The starting design is a 116-residue nanobody modelled against a bacterial polyhydroxyalkanoic acid synthase.

Starting nanobody: QLQLVESGGGLVQAGGSMRLSCAASGSISNSVMGWHRQAPGKQRELVAAIINDFTFYDDSVKGRFTISRDNTKNTVYLQMNSLKVEDTAVYYCARDTPGPDSPGYWGQGTQVTVSS

Target: MRTRREPSMQPPRLALRARLAHNASSSFRASAMSRIEIQHSHGKTPAQSRQALEEVAGKLSSRFGVRHRWDGDTLAFDGPGVDGRIAMQPGVLHVTAELGFLMSAMKGPIESEIRRVLSERFA

A model of the two together, with the target as the first chain:
Amino acid sequence: MRTRREPSMQPPRLALRARLAHNASSSFRASAMSRIEIQHSHGKTPAQSRQALEEVAGKLSSRFGVRHRWDGDTLAFDGPGVDGRIAMQPGVLHVTAELGFLMSAMKGPIESEIRRVLSERFA
Amino acid sequence: QLQLVESGGGLVQAGGSMRLSCAASGSISNSVMGWHRQAPGKQRELVAAIINDFTFYDDSVKGRFTISRDNTKNTVYLQMNSLKVEDTAVYYCARDTPGPDSPGYWGQGTQVTVSS
């Protein structure tokens, strides 16, 4: 095992990152994909949470052009450039999103928008 | 197979304007579309991206470049104003595929050369 782990823009590390569409450029380097993680506390009951989260799901899906579906107590989102989840836990929403190649450059603005939409319904 | 074709590049004086177009062979509705550029000897970098009505710009172009799209023409645009010599690069249109692990689609690129 090498002791140096900081060449900061190494080729793909852990997951197969965004692969280049093979076209005219082999000089293109794959970027590391970004991950969003949010813990959002709230005082709603489980039933209230599910109802409010359905409205949040609609807003996020429309905003980012993704689809959503329930998987038990977890709301799953998918679409071009994103794989996201909102897990309902006691008194908290656990949001995770894996961002694709283009969306990773927009991680901050995307996270801010998610936080804004959550705050509207889960104050 | 989706194809992306860039056009509109060329030579322009510093301070000038230019509009790039990216025509897609299929629908770009509900797609993440973007423009990247690669200057000689540099790595390709994201310049601007658009998801539905959500837009992003690299700090170096913010306020000068505008990404937009026309879904009825399956076309993405990059309006470039107040061009600088540092904007000289090959500009590539890109689209993510479904899911974050899928490879993207790239156009062939269009050269933009900004002369002082």

All structures and binding changes here are computational predictions, not measurements. Residues are numbered sequentially along each chain, not by an antibody scheme.

In CDR2, the binder's Ala49, Ile51, Phe54 and Phe56 cover a largely hydrophobic helical surface that includes target Phe64, Met103 and Met106, while binder Asp53 forms a salt bridge with target Arg63. Val32 in CDR1 touches target Leu102 and Met103. In CDR3, Asp96 hydrogen-bonds to the backbone of target Leu102, and Pro100 rests on the target's strands. Each step edits the best design so far, called the parent sequence.

Q: Would I51V in CDR2 be a gain or a loss for binding?

A: A predicted gain, so I51V is kept. Isoleucine lies against target Phe64, Met103 and Met106; valine keeps Phe64 and meets the loop residue Pro80 as the binder shifts. The shorter side chain may let the surfaces settle together differently while remaining hydrophobic.

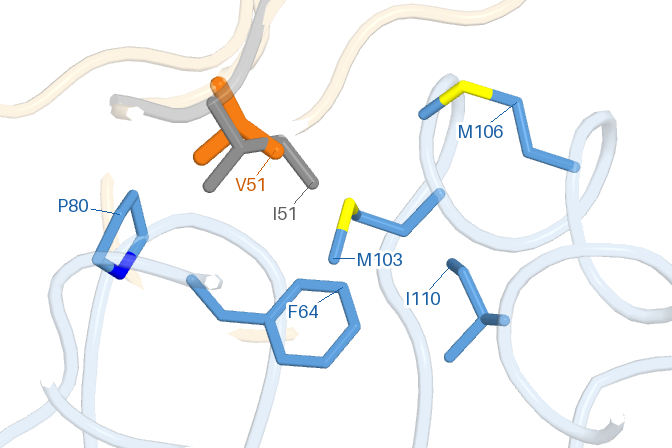
I51V, old side chain in gray and new in orange, with target Phe64, Pro80, Met103 and Met106 in blue. Here and below, any dashes link polar atoms that lie close in one sampled model; the text follows the consensus of the predictions, so the two can differ.

Q: Rank D96L in CDR3 against the parent sequence: which binds more strongly?

A: The parent, by a large predicted margin. Binder Asp96 touches target Phe101 and Leu102 and hydrogen-bonds to the latter's backbone. Leucine cannot make that bond, which may matter, but the variant cannot be placed reliably enough to inspect.

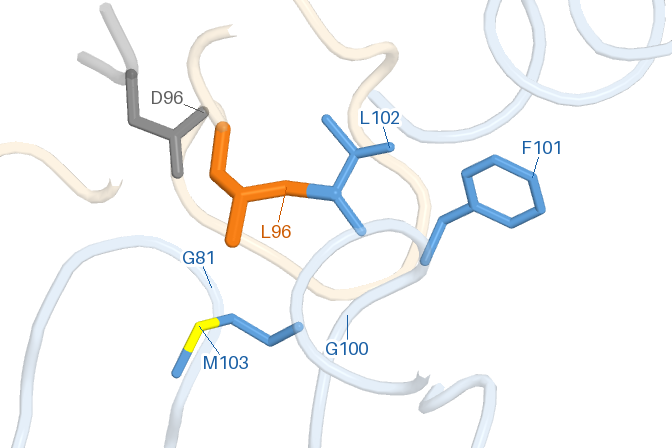
D96L beside target Gly100, Phe101, Leu102 and Met103.

Q: Imagine the parent sequence with only G99T changed in CDR3. How would its affinity compare?

A: Predicted affinity is comparable, and the parent stays. Glycine grazes target Gly79, while threonine finds no lasting partner. The binder moves, losing contacts with target Arg63 and Phe101 at no evident net cost.

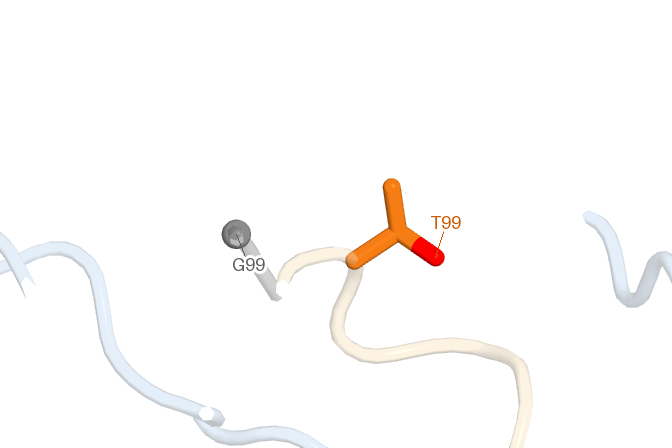
G99T, with no target residue near enough to draw.

Q: Is P100L in CDR3 a gain or a loss?

A: A computed gain, and P100L is carried forward. In this parent, proline only brushes target Asp83. Leucine spreads across target Met33, Gly81, Val82, Asp83, Glu98 and Leu99. Its longer nonpolar reach over the strands probably outweighs the lost packing between binder Asp53 and target Arg63.

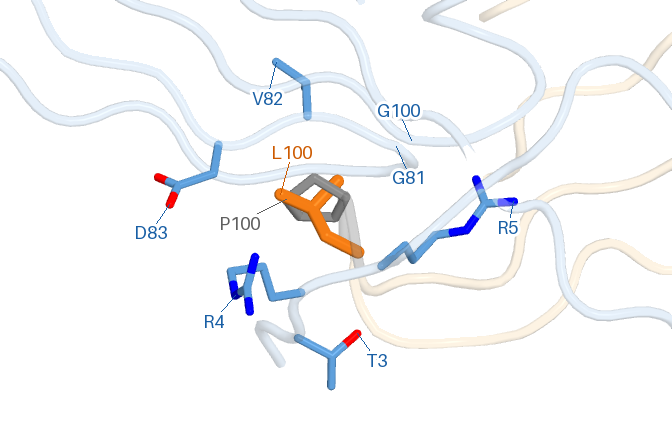
P100L near target Gly81, Val82 and Asp83, with the old binder laid onto the new pose.

Q: Which binds more strongly, the parent sequence or a variant with M33V in CDR1 and G104W in CDR3?

A: Neither; they look equivalent in the model, so the parent stays. Binder residue 33 skims target Leu102 either way. Binder Gly104 has a backbone hydrogen bond with target Phe28, whereas tryptophan merely grazes target Arg5, suggesting that this bond is dispensable.

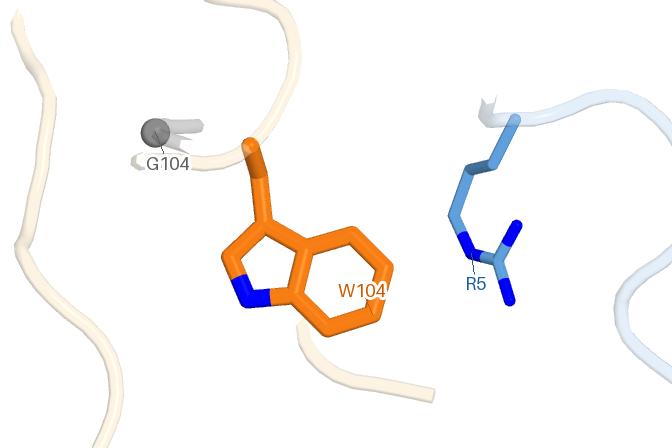
G104W near target Arg5, with the old binder laid onto the new pose.

Q: Suppose the only edit is F54V in CDR2. How would affinity compare?

A: Predicted affinity is lower. The phenyl ring spans target Arg63, Phe64, Met106, Pro109 and Ile110, but valine reaches only Arg63 and Phe64. Neighbouring binder residues Asn52 and Asp53 also lose contacts. Valine seems too short to bridge these helices.

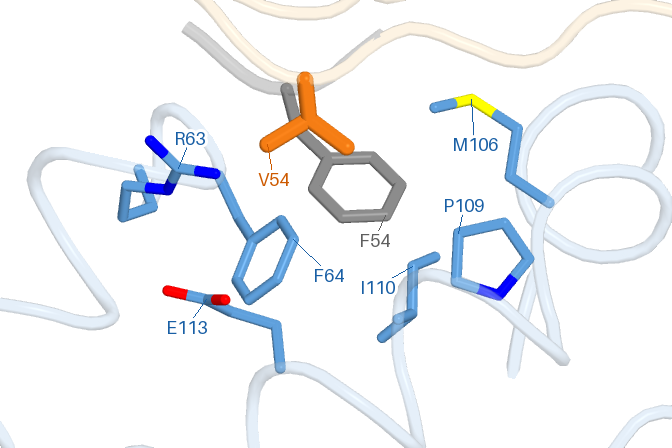
F54V among target Arg63, Phe64, Met106, Pro109 and Ile110.

Q: Would D53W in CDR2 help or hurt binding?

A: It is predicted to hurt. Aspartate's hydrogen bonds with target Arg63 give way to glancing contact with Ser62 and Arg63, and binder Phe54 leaves target Met106. The bulky ring may keep the loop from sitting closely against this polar edge.

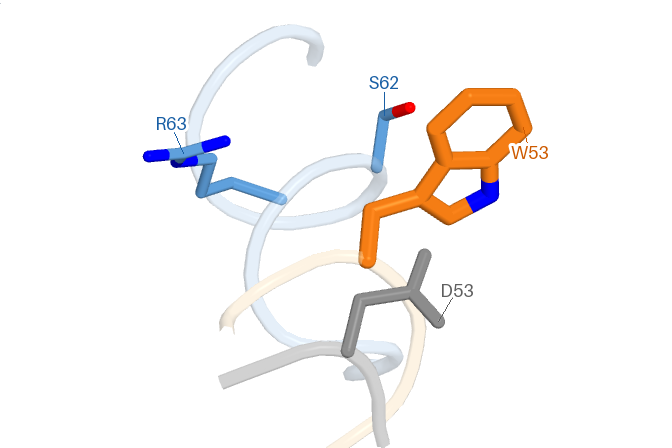
D53W beside target Ser62 and Arg63.

Q: Rank F54M against the parent sequence: which is the stronger binder?

A: The parent is predicted to be stronger. Methionine keeps most of the ring's partners but misses target Met106, and the shifted binder loses the packing of its Asn52 on target Phe64 and Gly65. A flexible hydrophobic chain apparently cannot replace the flat ring.

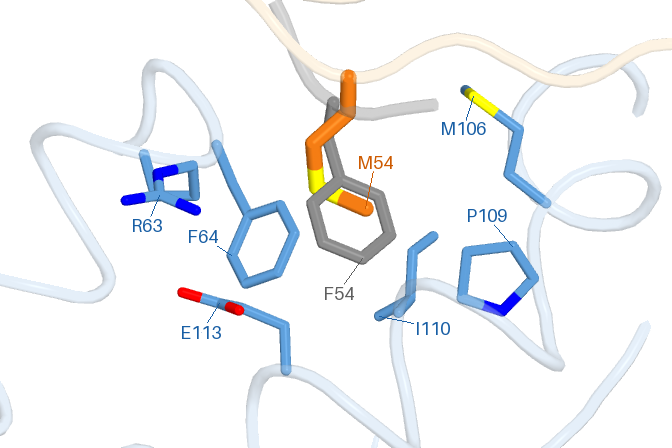
F54M among target Arg63, Phe64, Met106, Pro109 and Ile110.

Q: Imagine L100Q and G104Q together in CDR3. What happens to affinity?

A: Computed affinity falls. Binder Gln100 gives up leucine's coverage of the strands and just brushes target Phe101, while binder Gln104 loses the backbone bond to target Phe28. Lost hydrophobic packing is a plausible cause, though the edits are not tested separately.

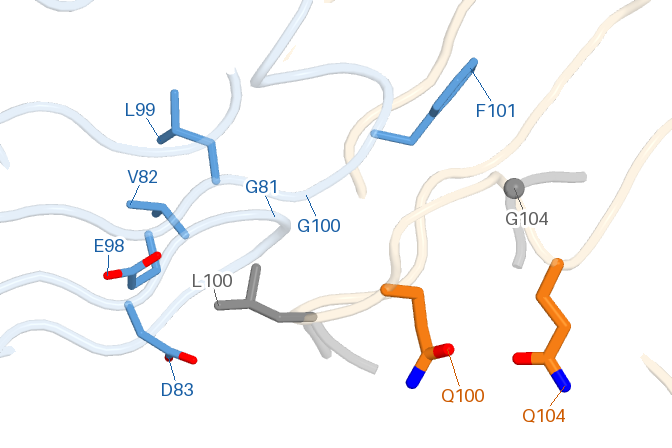
L100Q and G104Q with target Val82, Asp83, Glu98, Leu99 and Phe101.

Q: Would F54H be a gain or a loss?

A: A large predicted loss. The variant has no trustworthy placement, so its contacts are unknown. Histidine is aromatic but smaller and more polar than phenylalanine, and probably suits the nonpolar surface of target Phe64, Pro109 and Ile110 poorly.

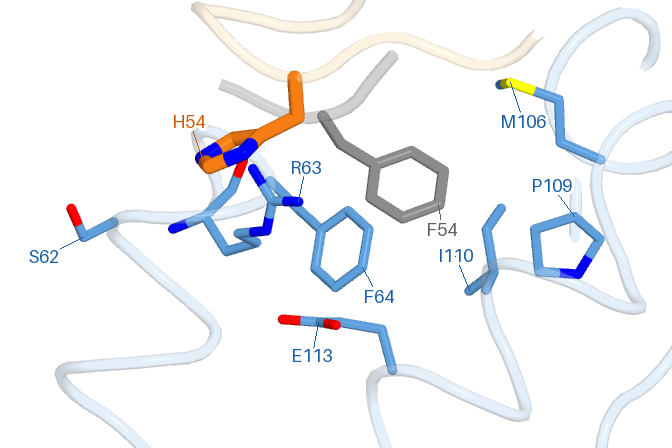
F54H laid onto the earlier pose, near target Arg63, Phe64, Pro109 and Ile110.

Q: Which binds more strongly, the parent sequence or a variant with V32L in CDR1 and L100K in CDR3?

A: The parent, by a wide computed margin. Binder residue 32 trades target Pro80 for Met106, and lysine abandons the strands, only skimming target Gly100. A charge may be unwelcome where leucine packed, but either edit could contribute.

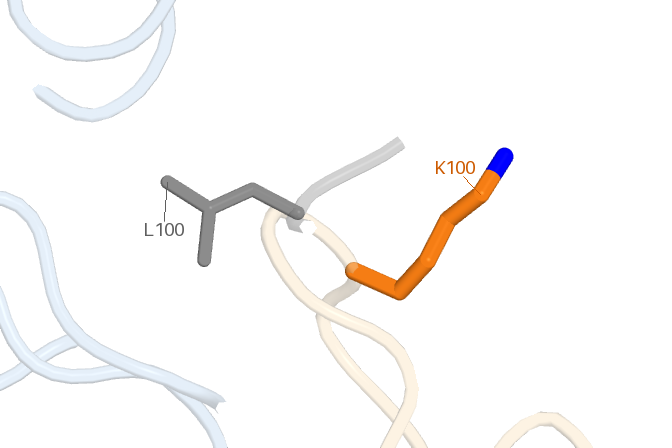
L100K, with the old binder laid onto the new pose and no target residue near enough to draw.

Q: Picture the parent sequence with D101Y and G104P in CDR3. How would affinity compare?

A: Predicted affinity is higher, and both edits are kept. Binder Asp101 has no stable partner, while tyrosine lightly touches target Glu98. Proline exchanges glycine's backbone bond to target Phe28 for packing against target Phe101. That nonpolar contact or a stiffer loop may help, but the credit belongs to the pair.

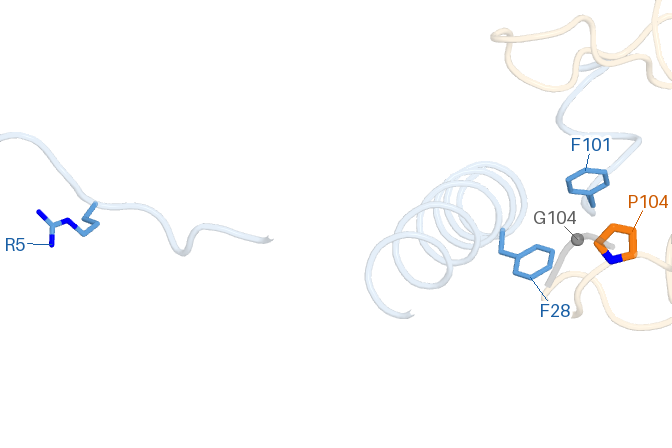
G104P with target Arg5, Phe28 and Phe101.

Q: Is T97G in CDR3 a gain or a loss?

A: A modelled gain, so T97G joins the parent sequence. Neither residue holds a contact with the target, leaving no direct explanation. Binder Leu100 regains target Leu99 while binder Asp53 loses packing on target Arg63; perhaps glycine lets the loop relax.

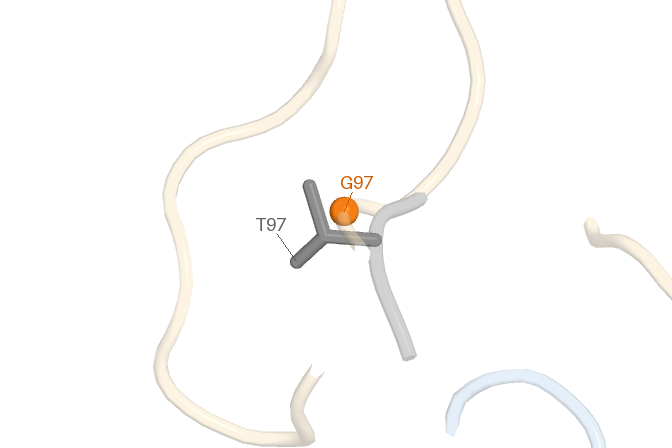
T97G, with the old binder laid onto the new pose and no target residue near enough to draw.

Q: Rank L100P, which restores the starting residue, against the parent sequence: which binds more strongly?

A: The parent, according to the prediction. Proline still meets target Val82, Asp83, Glu98 and Leu99 but misses the flanking Gly81 and Gly100. The binder shifts and loses CDR2 packing, which new contacts from its Asn30 and Asp96 apparently do not repay.

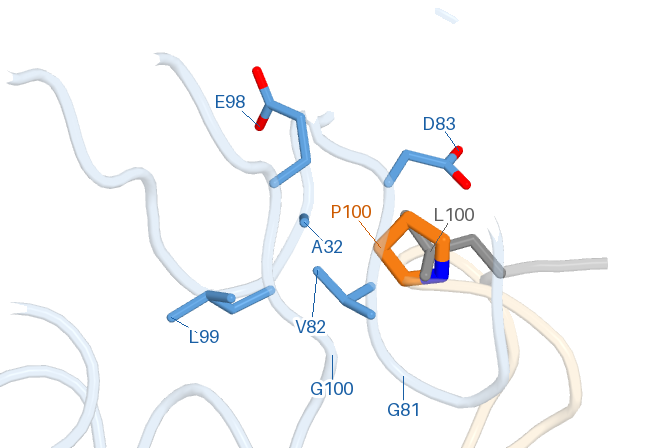
L100P against target Gly81, Val82, Asp83, Glu98, Leu99 and Gly100.

Q: Imagine D53T in CDR2 combined with G99S in CDR3. How would affinity compare?

A: Computed affinity rises, and both edits are carried forward. Threonine retains the backbone pairing with target Arg63 and adds side-chain hydrogen bonds, including to the backbone of Ser62 and Arg63. Its small hydroxyl-bearing side chain seems suited to this helix end. Binder residue 99 has no lasting contact before or after, though this step cannot separate the edits.

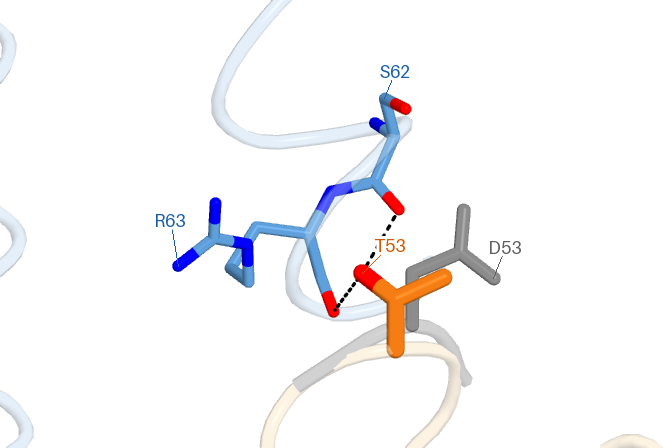
D53T beside target Ser62 and Arg63.

Q: Would Y101W in CDR3 be a gain or a loss?

A: Neither, in the model, so binder Tyr101 stays. Both rings rest against target Met33. The larger ring brings no clear advantage, even with a new contact between the binder's framework Arg44 and target Phe28.

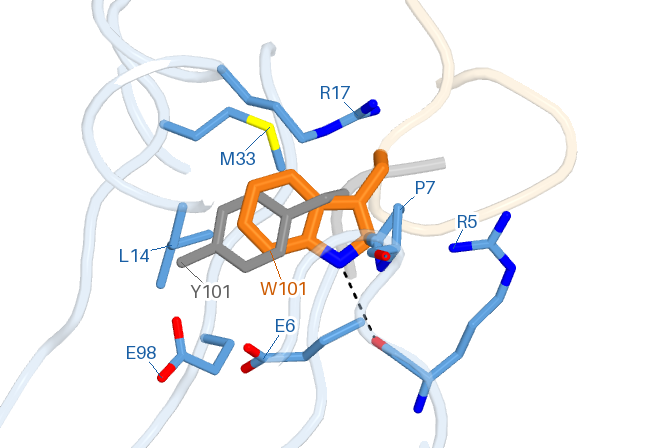
Y101W with target Arg5, Leu14, Arg17, Met33 and Glu98.

Q: With binder Thr53 and Ser99 now in place, which binds more strongly, L100P or the parent sequence?

A: The parent is again predicted to be stronger. Proline keeps target Gly81 this time but still misses Gly100, and binder Thr53 loses its bond to target Ser62. Although other contacts form, the shift suggests that position 100 influences how CDR2 sits.

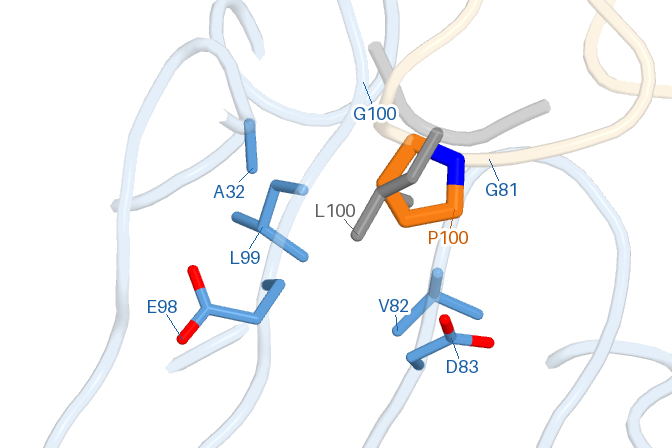
L100P near target Val82, Asp83, Glu98 and Gly100, with the old binder laid onto the new pose.

Q: Suppose T53D is made alone, leaving binder Ser99 in place. How would affinity compare?

A: Predicted affinity is lower. Aspartate preserves the backbone pairing with target Arg63 but lacks threonine's side-chain bonds to Ser62 and Arg63. This reversal isolates position 53 and supports a contribution from threonine itself.

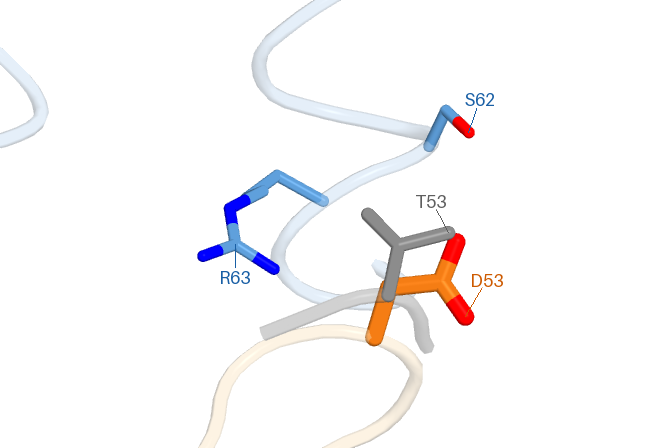
T53D beside target Ser62 and Arg63.

Q: Would V32W in CDR1 together with Y101D in CDR3 be a gain or a loss?

A: A large predicted loss. Tryptophan leaves target Pro80 and Leu102 for Phe64, Met106 and Ile110, while binder Val51 and Asn52 lose contacts. Aspartate only grazes target Met33, where tyrosine packed. Crowding of CDR2 and removal of the ring at 101 could both contribute.

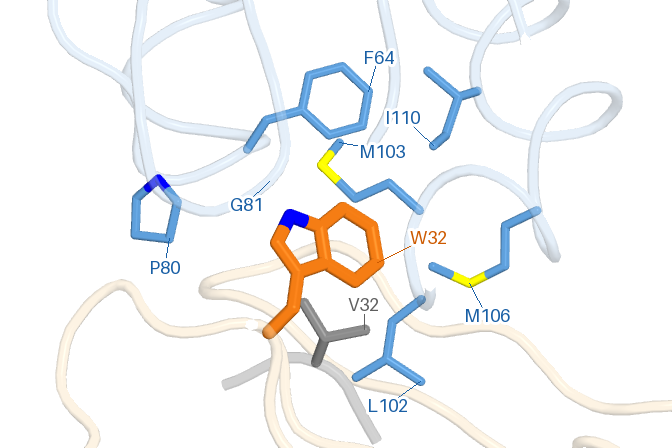
V32W among target Phe64, Pro80, Leu102, Met103, Met106 and Ile110.

The best design carries I51V, D53T, T97G, G99S, P100L, D101Y and G104P. It is predicted to bind far better than the start, with a confidently modelled interface.

Final nanobody: QLQLVESGGGLVQAGGSMRLSCAASGSISNSVMGWHRQAPGKQRELVAAIVNTFTFYDDSVKGRFTISRDNTKNTVYLQMNSLKVEDTAVYYCARDGPSLYSPPYWGQGTQVTVSS

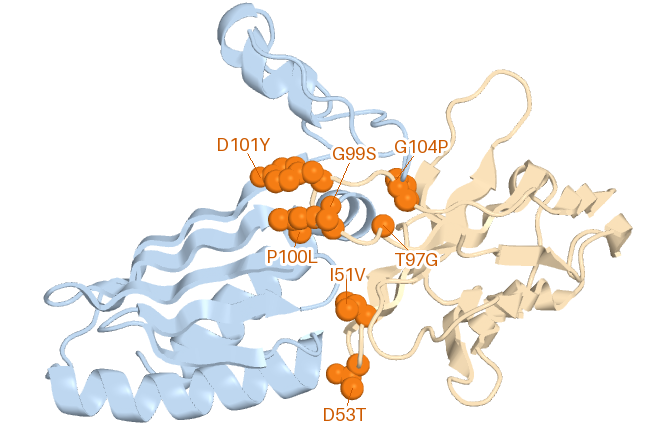
The final complex, with the target pale blue, the binder pale orange and side chains that differ from the start as orange spheres.

Against this target, the predictions favor a binder that covers both the hydrophobic helical surface and the neighbouring strands. On the helices, they favor phenylalanine at binder position 54, bridging target Phe64, Pro109 and Ile110, and compact valines at 32 and 51, near target Pro80 and Met103. At the polar edge, they prefer threonine at binder position 53 for hydrogen bonds to target Ser62 and Arg63.

On the strands, they favor leucine at binder position 100, with glycine nearby at 97. An aromatic residue at binder position 101 against target Met33 and proline at 104 against target Phe101 are supported as a pair.

The predictions argue against smaller, more flexible or more polar replacements for binder Phe54, tryptophan at 53, leucine in place of Asp96, and proline at 100. Larger residues at 32 and polar or charged ones at 100 also look unfavorable, though that evidence comes only from combined edits.